Interviewer: How does a small protein grip a mostly helical surface where aromatic rings, which tend to shun water, sit beside charged groups that favor it? That is the problem posed by this site on an NYN domain protein from Eubacteriales.

The target sequence is MEKVMVFVDGNNLNNAVYHLFDANPPRWDAKKLAEKLCGSTRDLVKIYYYTALADREDNPRAYDSHRKFIDALRFIPRLEVVVGYLAKKEIPGKEINPGDPSTYIHVEKETDVNIATDLLTKAFFNSYDTAILVSADSDYARTVECVKFFGKTVELAVTKNQKAAKMKQLADVVIEMDQNFVLACKQ

The starting minibinder, 66 residues long, is MEKKFEIDGKEYTARIEELPDGKNIRFTIFDEDGNELVSGDIPKKLVDKDKFMHYFMPKVIKELNK

Co-folded model of the target and the binder:
Amino acid sequence: MEKVMVFVDGNNLNNAVYHLFDANPPRWDAKKLAEKLCGSTRDLVKIYYYTALADREDNPRAYDSHRKFIDALRFIPRLEVVVGYLAKKEIPGKEINPGDPSTYIHVEKETDVNIATDLLTKAFFNSYDTAILVSADSDYARTVECVKFFGKTVELAVTKNQKAAKMKQLADVVIEMDQNFVLACKQ
Amino acid sequence: MEKKFEIDGKEYTARIEELPDGKNIRFTIFDEDGNELVSGDIPKKLVDKDKFMHYFMPKVIKELNK
């Protein structure tokens, strides 16, 4: 039976779903979404969910909410949460002052690297036959090419409202998720 | 290029070398005794060697220990 691993770029998907529903998305289940993407004729061996944790000092409410979400995901069998972090980046002309939010912006660190290296490592060790990458981010283009060079199939899952021309060109299969797709994955 | 990694108390050597075909690189992991553990080839146009060494090779070593 074909072995499938699903790699979910959590922040990319959450933003995409938010806009797909005009800022009023349903609560949806990552396991149901991965199962629907895999289908019933293939073996869903692992789900990787990648996200970055908000800085507690900068936004304690978002941090607490995000922690609760991550904690809930830990109870899902065959799902692994991979947590990156947000880092402060200088705004040109200002030195970072942690107590003054106008002196920095937040950038997501390690999420892209974690997805890319997991895709490649699991491909190289034959841990899957097909990777389903849930992201429209073109930063994964070279990674997808490498995975395909290792002899694996790459399926790309994006929402209908996302522009992903480069990634769609590279993927072996494209799955466009519309509102009905996401509604079928409601909690 | 070569780089040593200590992972889980053991030392490994990762090597990336360009192949004579001018199109591919070979990556290899050696244990502390110099035994080859794994190797693979990948088109050099698809990889940044420094990123590959820094990010990918340690993950390969971690996976070998599973």

Designer: Every structure and binding effect here comes from prediction, not from laboratory measurement. Each variant is compared with the reference, the best design so far.

Interviewer: What happens on changing the binder's lysine 59 to tyrosine?

Designer: It is predicted to destabilize the complex greatly. From the binder's helix, Lys59 hydrogen-bonds to target Thr117 and forms a salt bridge with Asp118. Tyrosine only rests against Thr117, and binder Glu63 stops packing against target Lys122. The rigid ring may be too bulky for this spot.

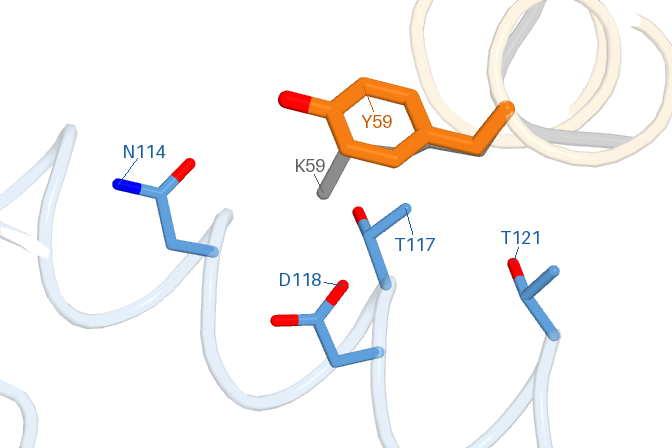
Lysine 59 to tyrosine near target Asn114, Thr117, Asp118 and Thr121, with the old side chain gray, the new one orange and target residues blue. Here and below, any dashes link polar atoms that lie close in one sampled model; only those that persist from model to model count as bonds in the text.

Interviewer: And proline 43 to phenylalanine, in the fourth strand?

Designer: The predicted effect is strongly negative. Either residue lies against target Phe149, and binder Leu46 even gains contact with that ring, so the contacts don't explain the loss.

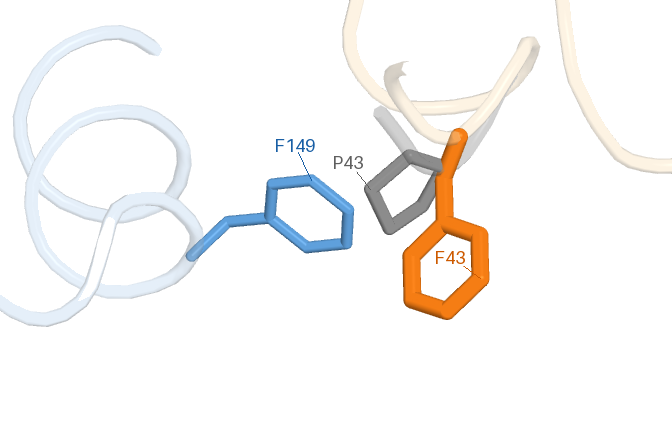
Proline 43 to phenylalanine beside target Phe149.

Interviewer: Suppose we combine phenylalanine 27 to tyrosine, valine 60 to alanine and glutamate 63 to lysine.

Designer: That scores far below the reference, with no reliable placement on the target. In the reference, Phe27 on the third strand meets target Phe124 and Phe150, Val60 touches Phe125, and Glu63 pairs with Lys122. Adding a hydroxyl, shrinking a nonpolar group or reversing a charge could each hurt, but this variant can't separate them.

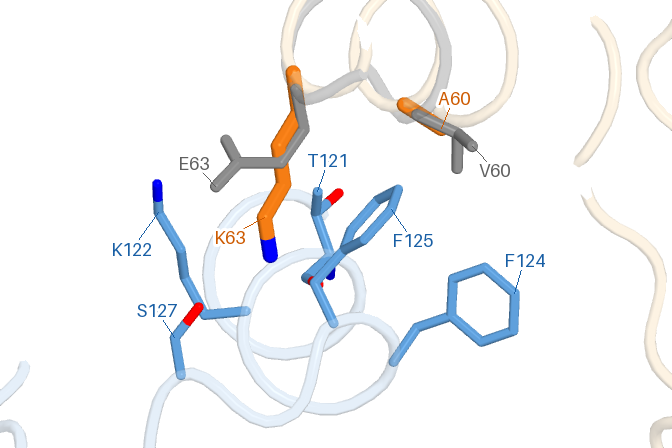
Glutamate 63 to lysine and valine 60 to alanine, overlaid on the earlier pose near target Thr121, Lys122, Phe124 and Phe125.

Interviewer: What about phenylalanine 27 to leucine, valine 38 to tryptophan and lysine 59 to leucine?

Designer: Together they are predicted to destabilize the complex severely, leaving its arrangement uncertain. Binder Phe27 and Val38 both normally touch target Phe124, so a smaller residue at one and a much larger one at the other may spoil that fit. Leu59 also brings a branched, nonpolar group toward target Thr117 and Asp118.

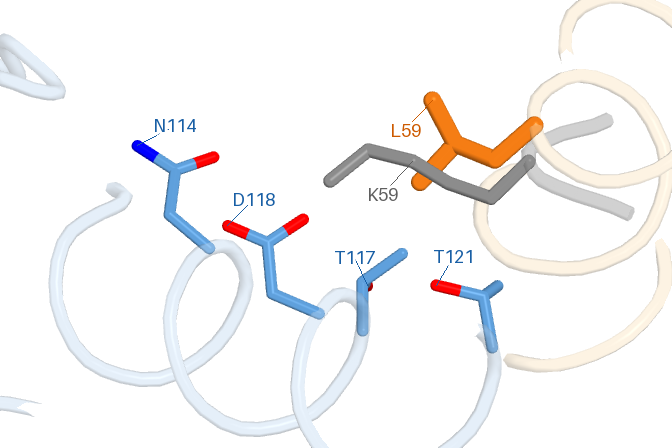
Lysine 59 to leucine near target Asn114, Thr117, Asp118 and Thr121.

Interviewer: Does lysine 23 to aspartate matter?

Designer: The predicted effect is about neutral, so Lys23 stays. This binder loop position makes no lasting contact with the target in either form, which probably explains why reversing its charge matters little.

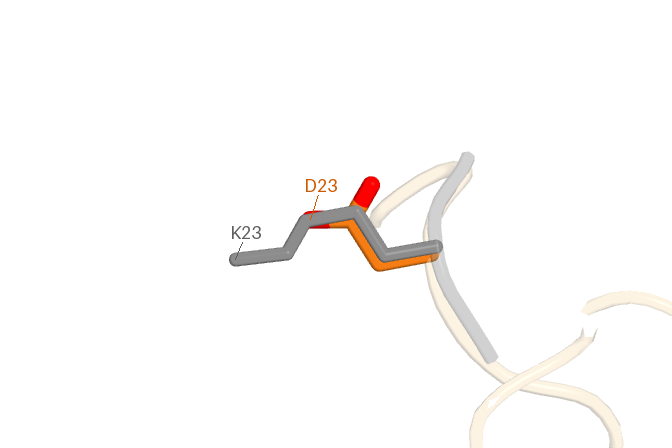
Lysine 23 to aspartate, with no target residue close enough to draw.

Interviewer: How about phenylalanine 27 to tyrosine, aspartate 41 to tryptophan and lysine 66 to arginine?

Designer: The variant scores far below the reference and has no dependable docked structure. Binder Asp41 only grazes target Phe149 and Phe150, and tryptophan may not find room there. Arg66 keeps the positive charge that sits near target Lys122. With Phe27 altered too, no one substitution can be blamed.

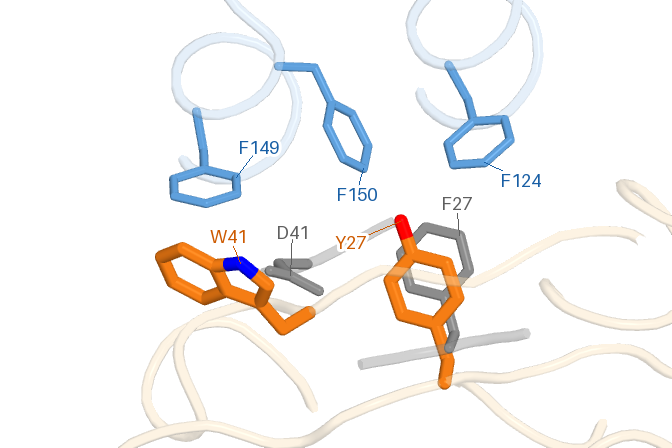
Phenylalanine 27 to tyrosine and aspartate 41 to tryptophan near target Phe124, Phe149 and Phe150.

Interviewer: What comes of serine 39 to phenylalanine, isoleucine 42 to alanine and lysine 45 to arginine?

Designer: The predicted effect is positive, and this becomes the reference. In a binder loop, Lys45 only brushes target Arg142, whereas Arg45 forms a salt bridge with Glu145. In the fourth strand, Ile42 sits against target Cys146, Phe149 and Phe150, while alanine just skims Cys146 and Phe149. Position 39 hardly reaches target Phe124 either way, and binder Glu63 loses its packing against Lys122 but keeps the charge pairing. The new salt bridge is a plausible contributor, though it isn't isolated.

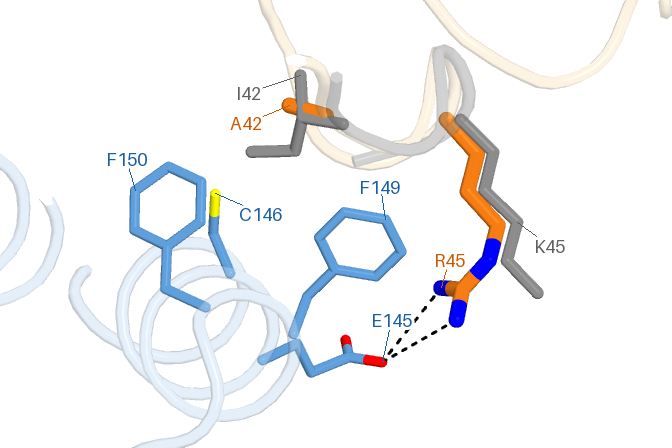
Isoleucine 42 to alanine and lysine 45 to arginine near target Glu145, Cys146, Phe149 and Phe150.

Interviewer: What if we then revert phenylalanine 39 to serine?

Designer: It scores about level with the reference, which keeps Phe39. Neither residue does more than graze target Phe124. That suggests the preceding gain comes from Ala42, Arg45 or both.

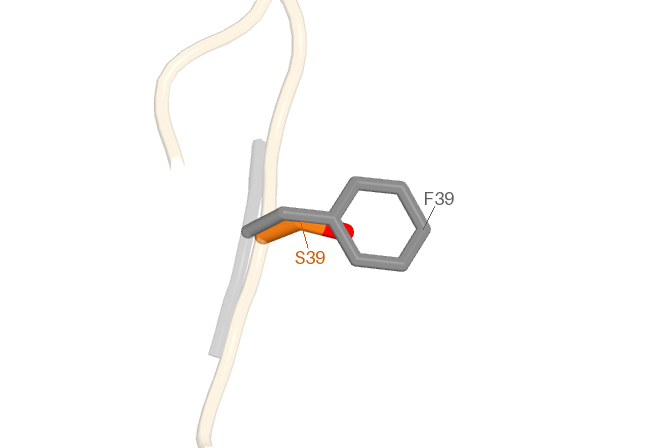
Phenylalanine 39 to serine, with no target residue near enough to show.

Interviewer: What does glutamate 63 to lysine do alone?

Designer: It is predicted to destabilize the complex sharply, and no trustworthy pose emerges. Glu63, on the binder's helix, lies against target Thr121 and Phe125 and forms a salt bridge with Lys122. Lysine would put like charges together, probably replacing attraction with repulsion.

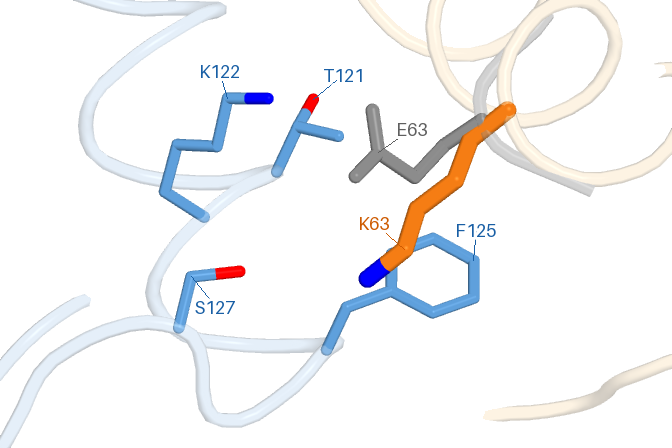
Glutamate 63 to lysine, overlaid on the earlier pose near target Thr121, Lys122, Phe125 and Ser127.

Interviewer: And phenylalanine 27 to tyrosine by itself?

Designer: The predicted effect is heavily negative, with the binder's position unresolved. Tyrosine adds only a hydroxyl, but against target Phe124 and Phe150 that group may be crowded, or buried without a hydrogen-bond partner. This could be enough to account for both earlier combinations containing Tyr27, without clearing their other substitutions.

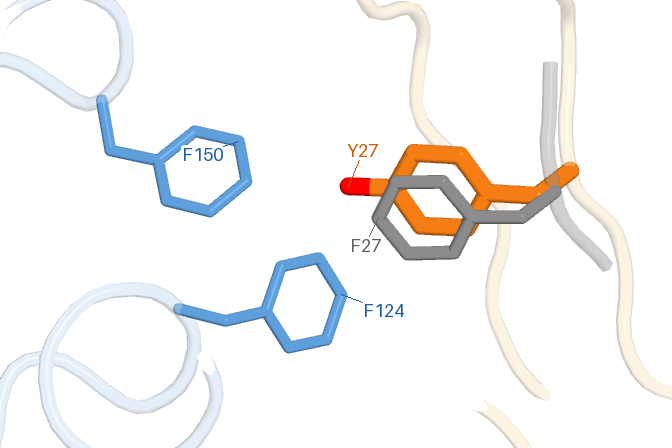
Phenylalanine 27 to tyrosine beside target Phe124 and Phe150.

Interviewer: Take aspartate 41 to tyrosine, leucine 46 to phenylalanine and phenylalanine 56 to tyrosine.

Designer: That set scores far below the reference and yields no convincing complex. In the reference, binder Asp41 skirts target Phe149 and Phe150, Leu46 nestles against Glu145 and Cys146, and Phe56 covers Leu120 and Thr121. Every substitution adds bulk, so crowding is possible, but I can't say where.

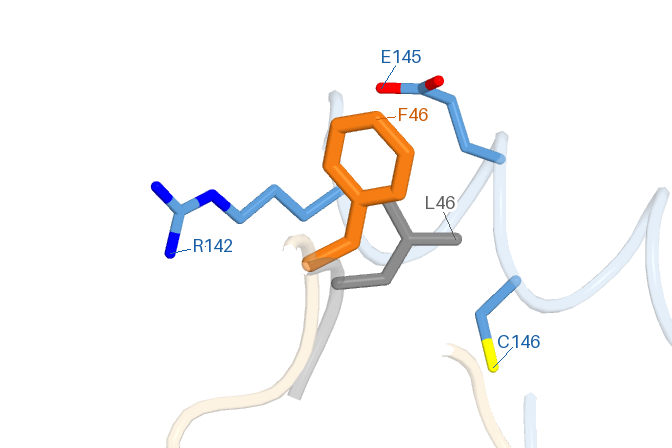
Leucine 46 to phenylalanine, overlaid on the earlier pose near target Arg142, Glu145 and Cys146.

Interviewer: What about phenylalanine 52 to proline?

Designer: It is predicted to destabilize the complex greatly, with no clear binding arrangement. Binder Phe52 touches target Leu120 only lightly, but it belongs to the helix carrying much of the interface. Proline lacks a backbone amide hydrogen and may distort that helix, and losing the ring may loosen the fold.

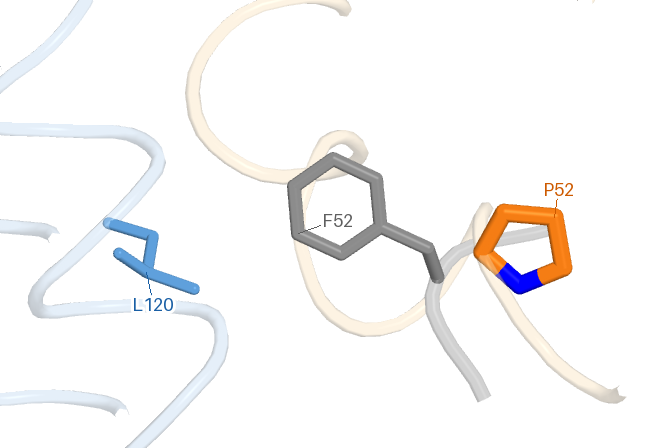
Phenylalanine 52 to proline, overlaid on the earlier pose beside target Leu120.

Interviewer: And phenylalanine 56 to methionine?

Designer: The predicted effect is roughly nil, so Phe56 remains. Methionine keeps the contact with target Leu120 and trades Thr121 for Thr117. Binder Phe52 settles against Leu120, while Glu63 loses touch with Thr121. A flexible nonpolar chain apparently serves about as well as the ring.

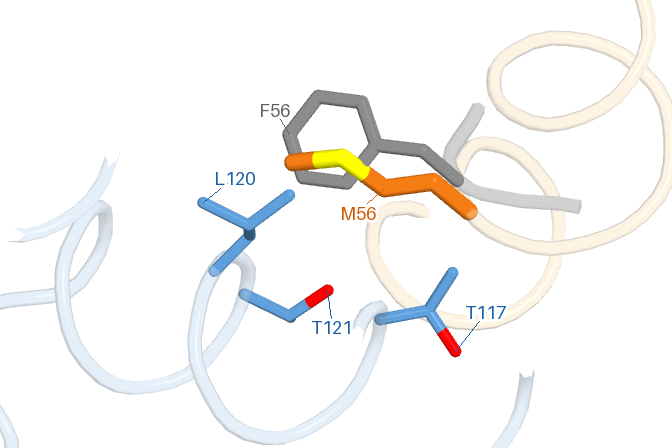
Phenylalanine 56 to methionine near target Thr117, Leu120 and Thr121.

Interviewer: How do phenylalanine 27 to glutamate, proline 43 to isoleucine and phenylalanine 56 to tyrosine fare?

Designer: They score far below the reference, without a credible pose. Glu27 would bring a charge against target Phe124 and Phe150, Ile43 replaces the proline resting on Phe149, and Tyr56 adds a hydroxyl near Leu120. Burying that charge looks costly, but the effects are entangled.

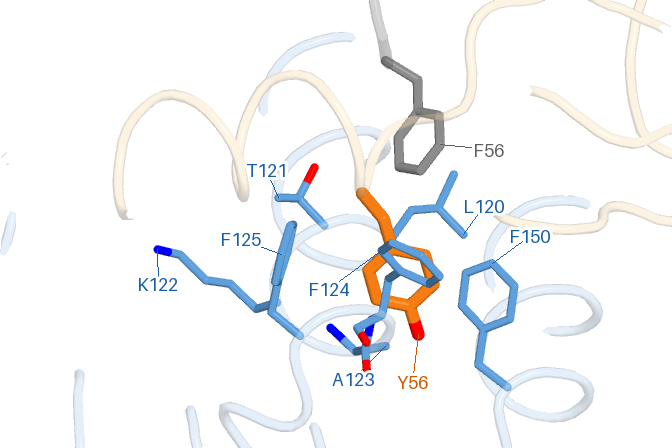
Phenylalanine 56 to tyrosine, overlaid on the earlier pose near target residues including Leu120, Thr121, Phe124 and Phe150.

Interviewer: What happens with lysine 59 to serine?

Designer: It is predicted to stabilize the complex greatly and becomes the reference. Lysine's contact with target Thr117 and its salt bridge with Asp118 give way to a close fit and a hydrogen bond with Thr121. Binder Glu63 also regains its packing against Lys122. Serine and tyrosine both forfeit the salt bridge, with opposite outcomes on their respective references, so small size and a well-placed hydroxyl seem to matter more than charge.

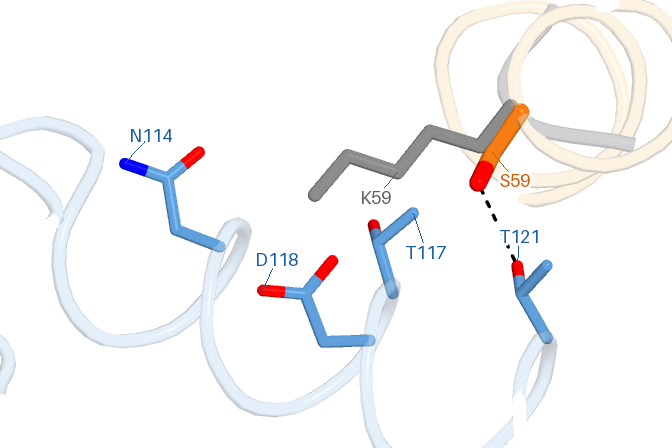
Lysine 59 to serine near target Asn114, Thr117, Asp118 and Thr121.

Interviewer: Which design comes out best overall?

Designer: That one, carrying Phe39, Ala42, Arg45 and Ser59. It scores far above the start, and its interface is predicted with confidence.

Its sequence is MEKKFEIDGKEYTARIEELPDGKNIRFTIFDEDGNELVFGDAPKRLVDKDKFMHYFMPSVIKELNK

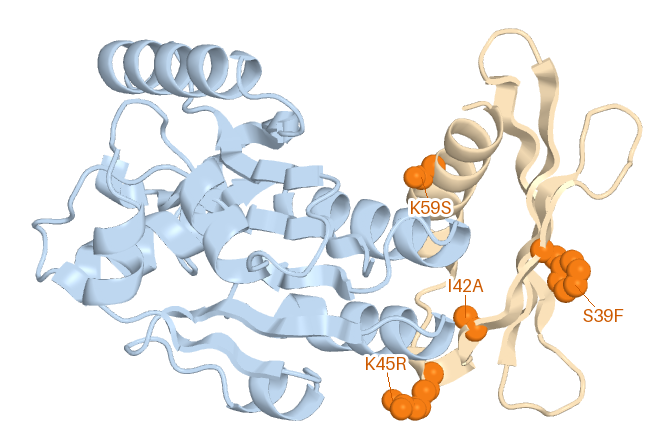
The whole final complex, with the target pale blue, the binder pale orange and side chains differing from the start as orange spheres.

Interviewer: So what does this target want from a binder?

Designer: The predictions favor nonpolar cover for its aromatic patch: binder Phe27, Val38, Val60 and Leu64 over target Phe124, Phe125 and Phe150, with Pro43 against Phe149. Binder Leu46 rests by target Cys146, Tyr55 meets Val113, and Phe52 and Phe56 cover Leu120, with methionine tolerated at 56. Among polar contacts, they favor a small hydrogen-bonding residue at 59 facing target Thr121, glutamate at 63 facing Lys122 and, less certainly, arginine at 45 facing Glu145, alongside alanine at 42. They disfavor tyrosine at 27 or 59, phenylalanine at 43, lysine at 63 and proline at 52.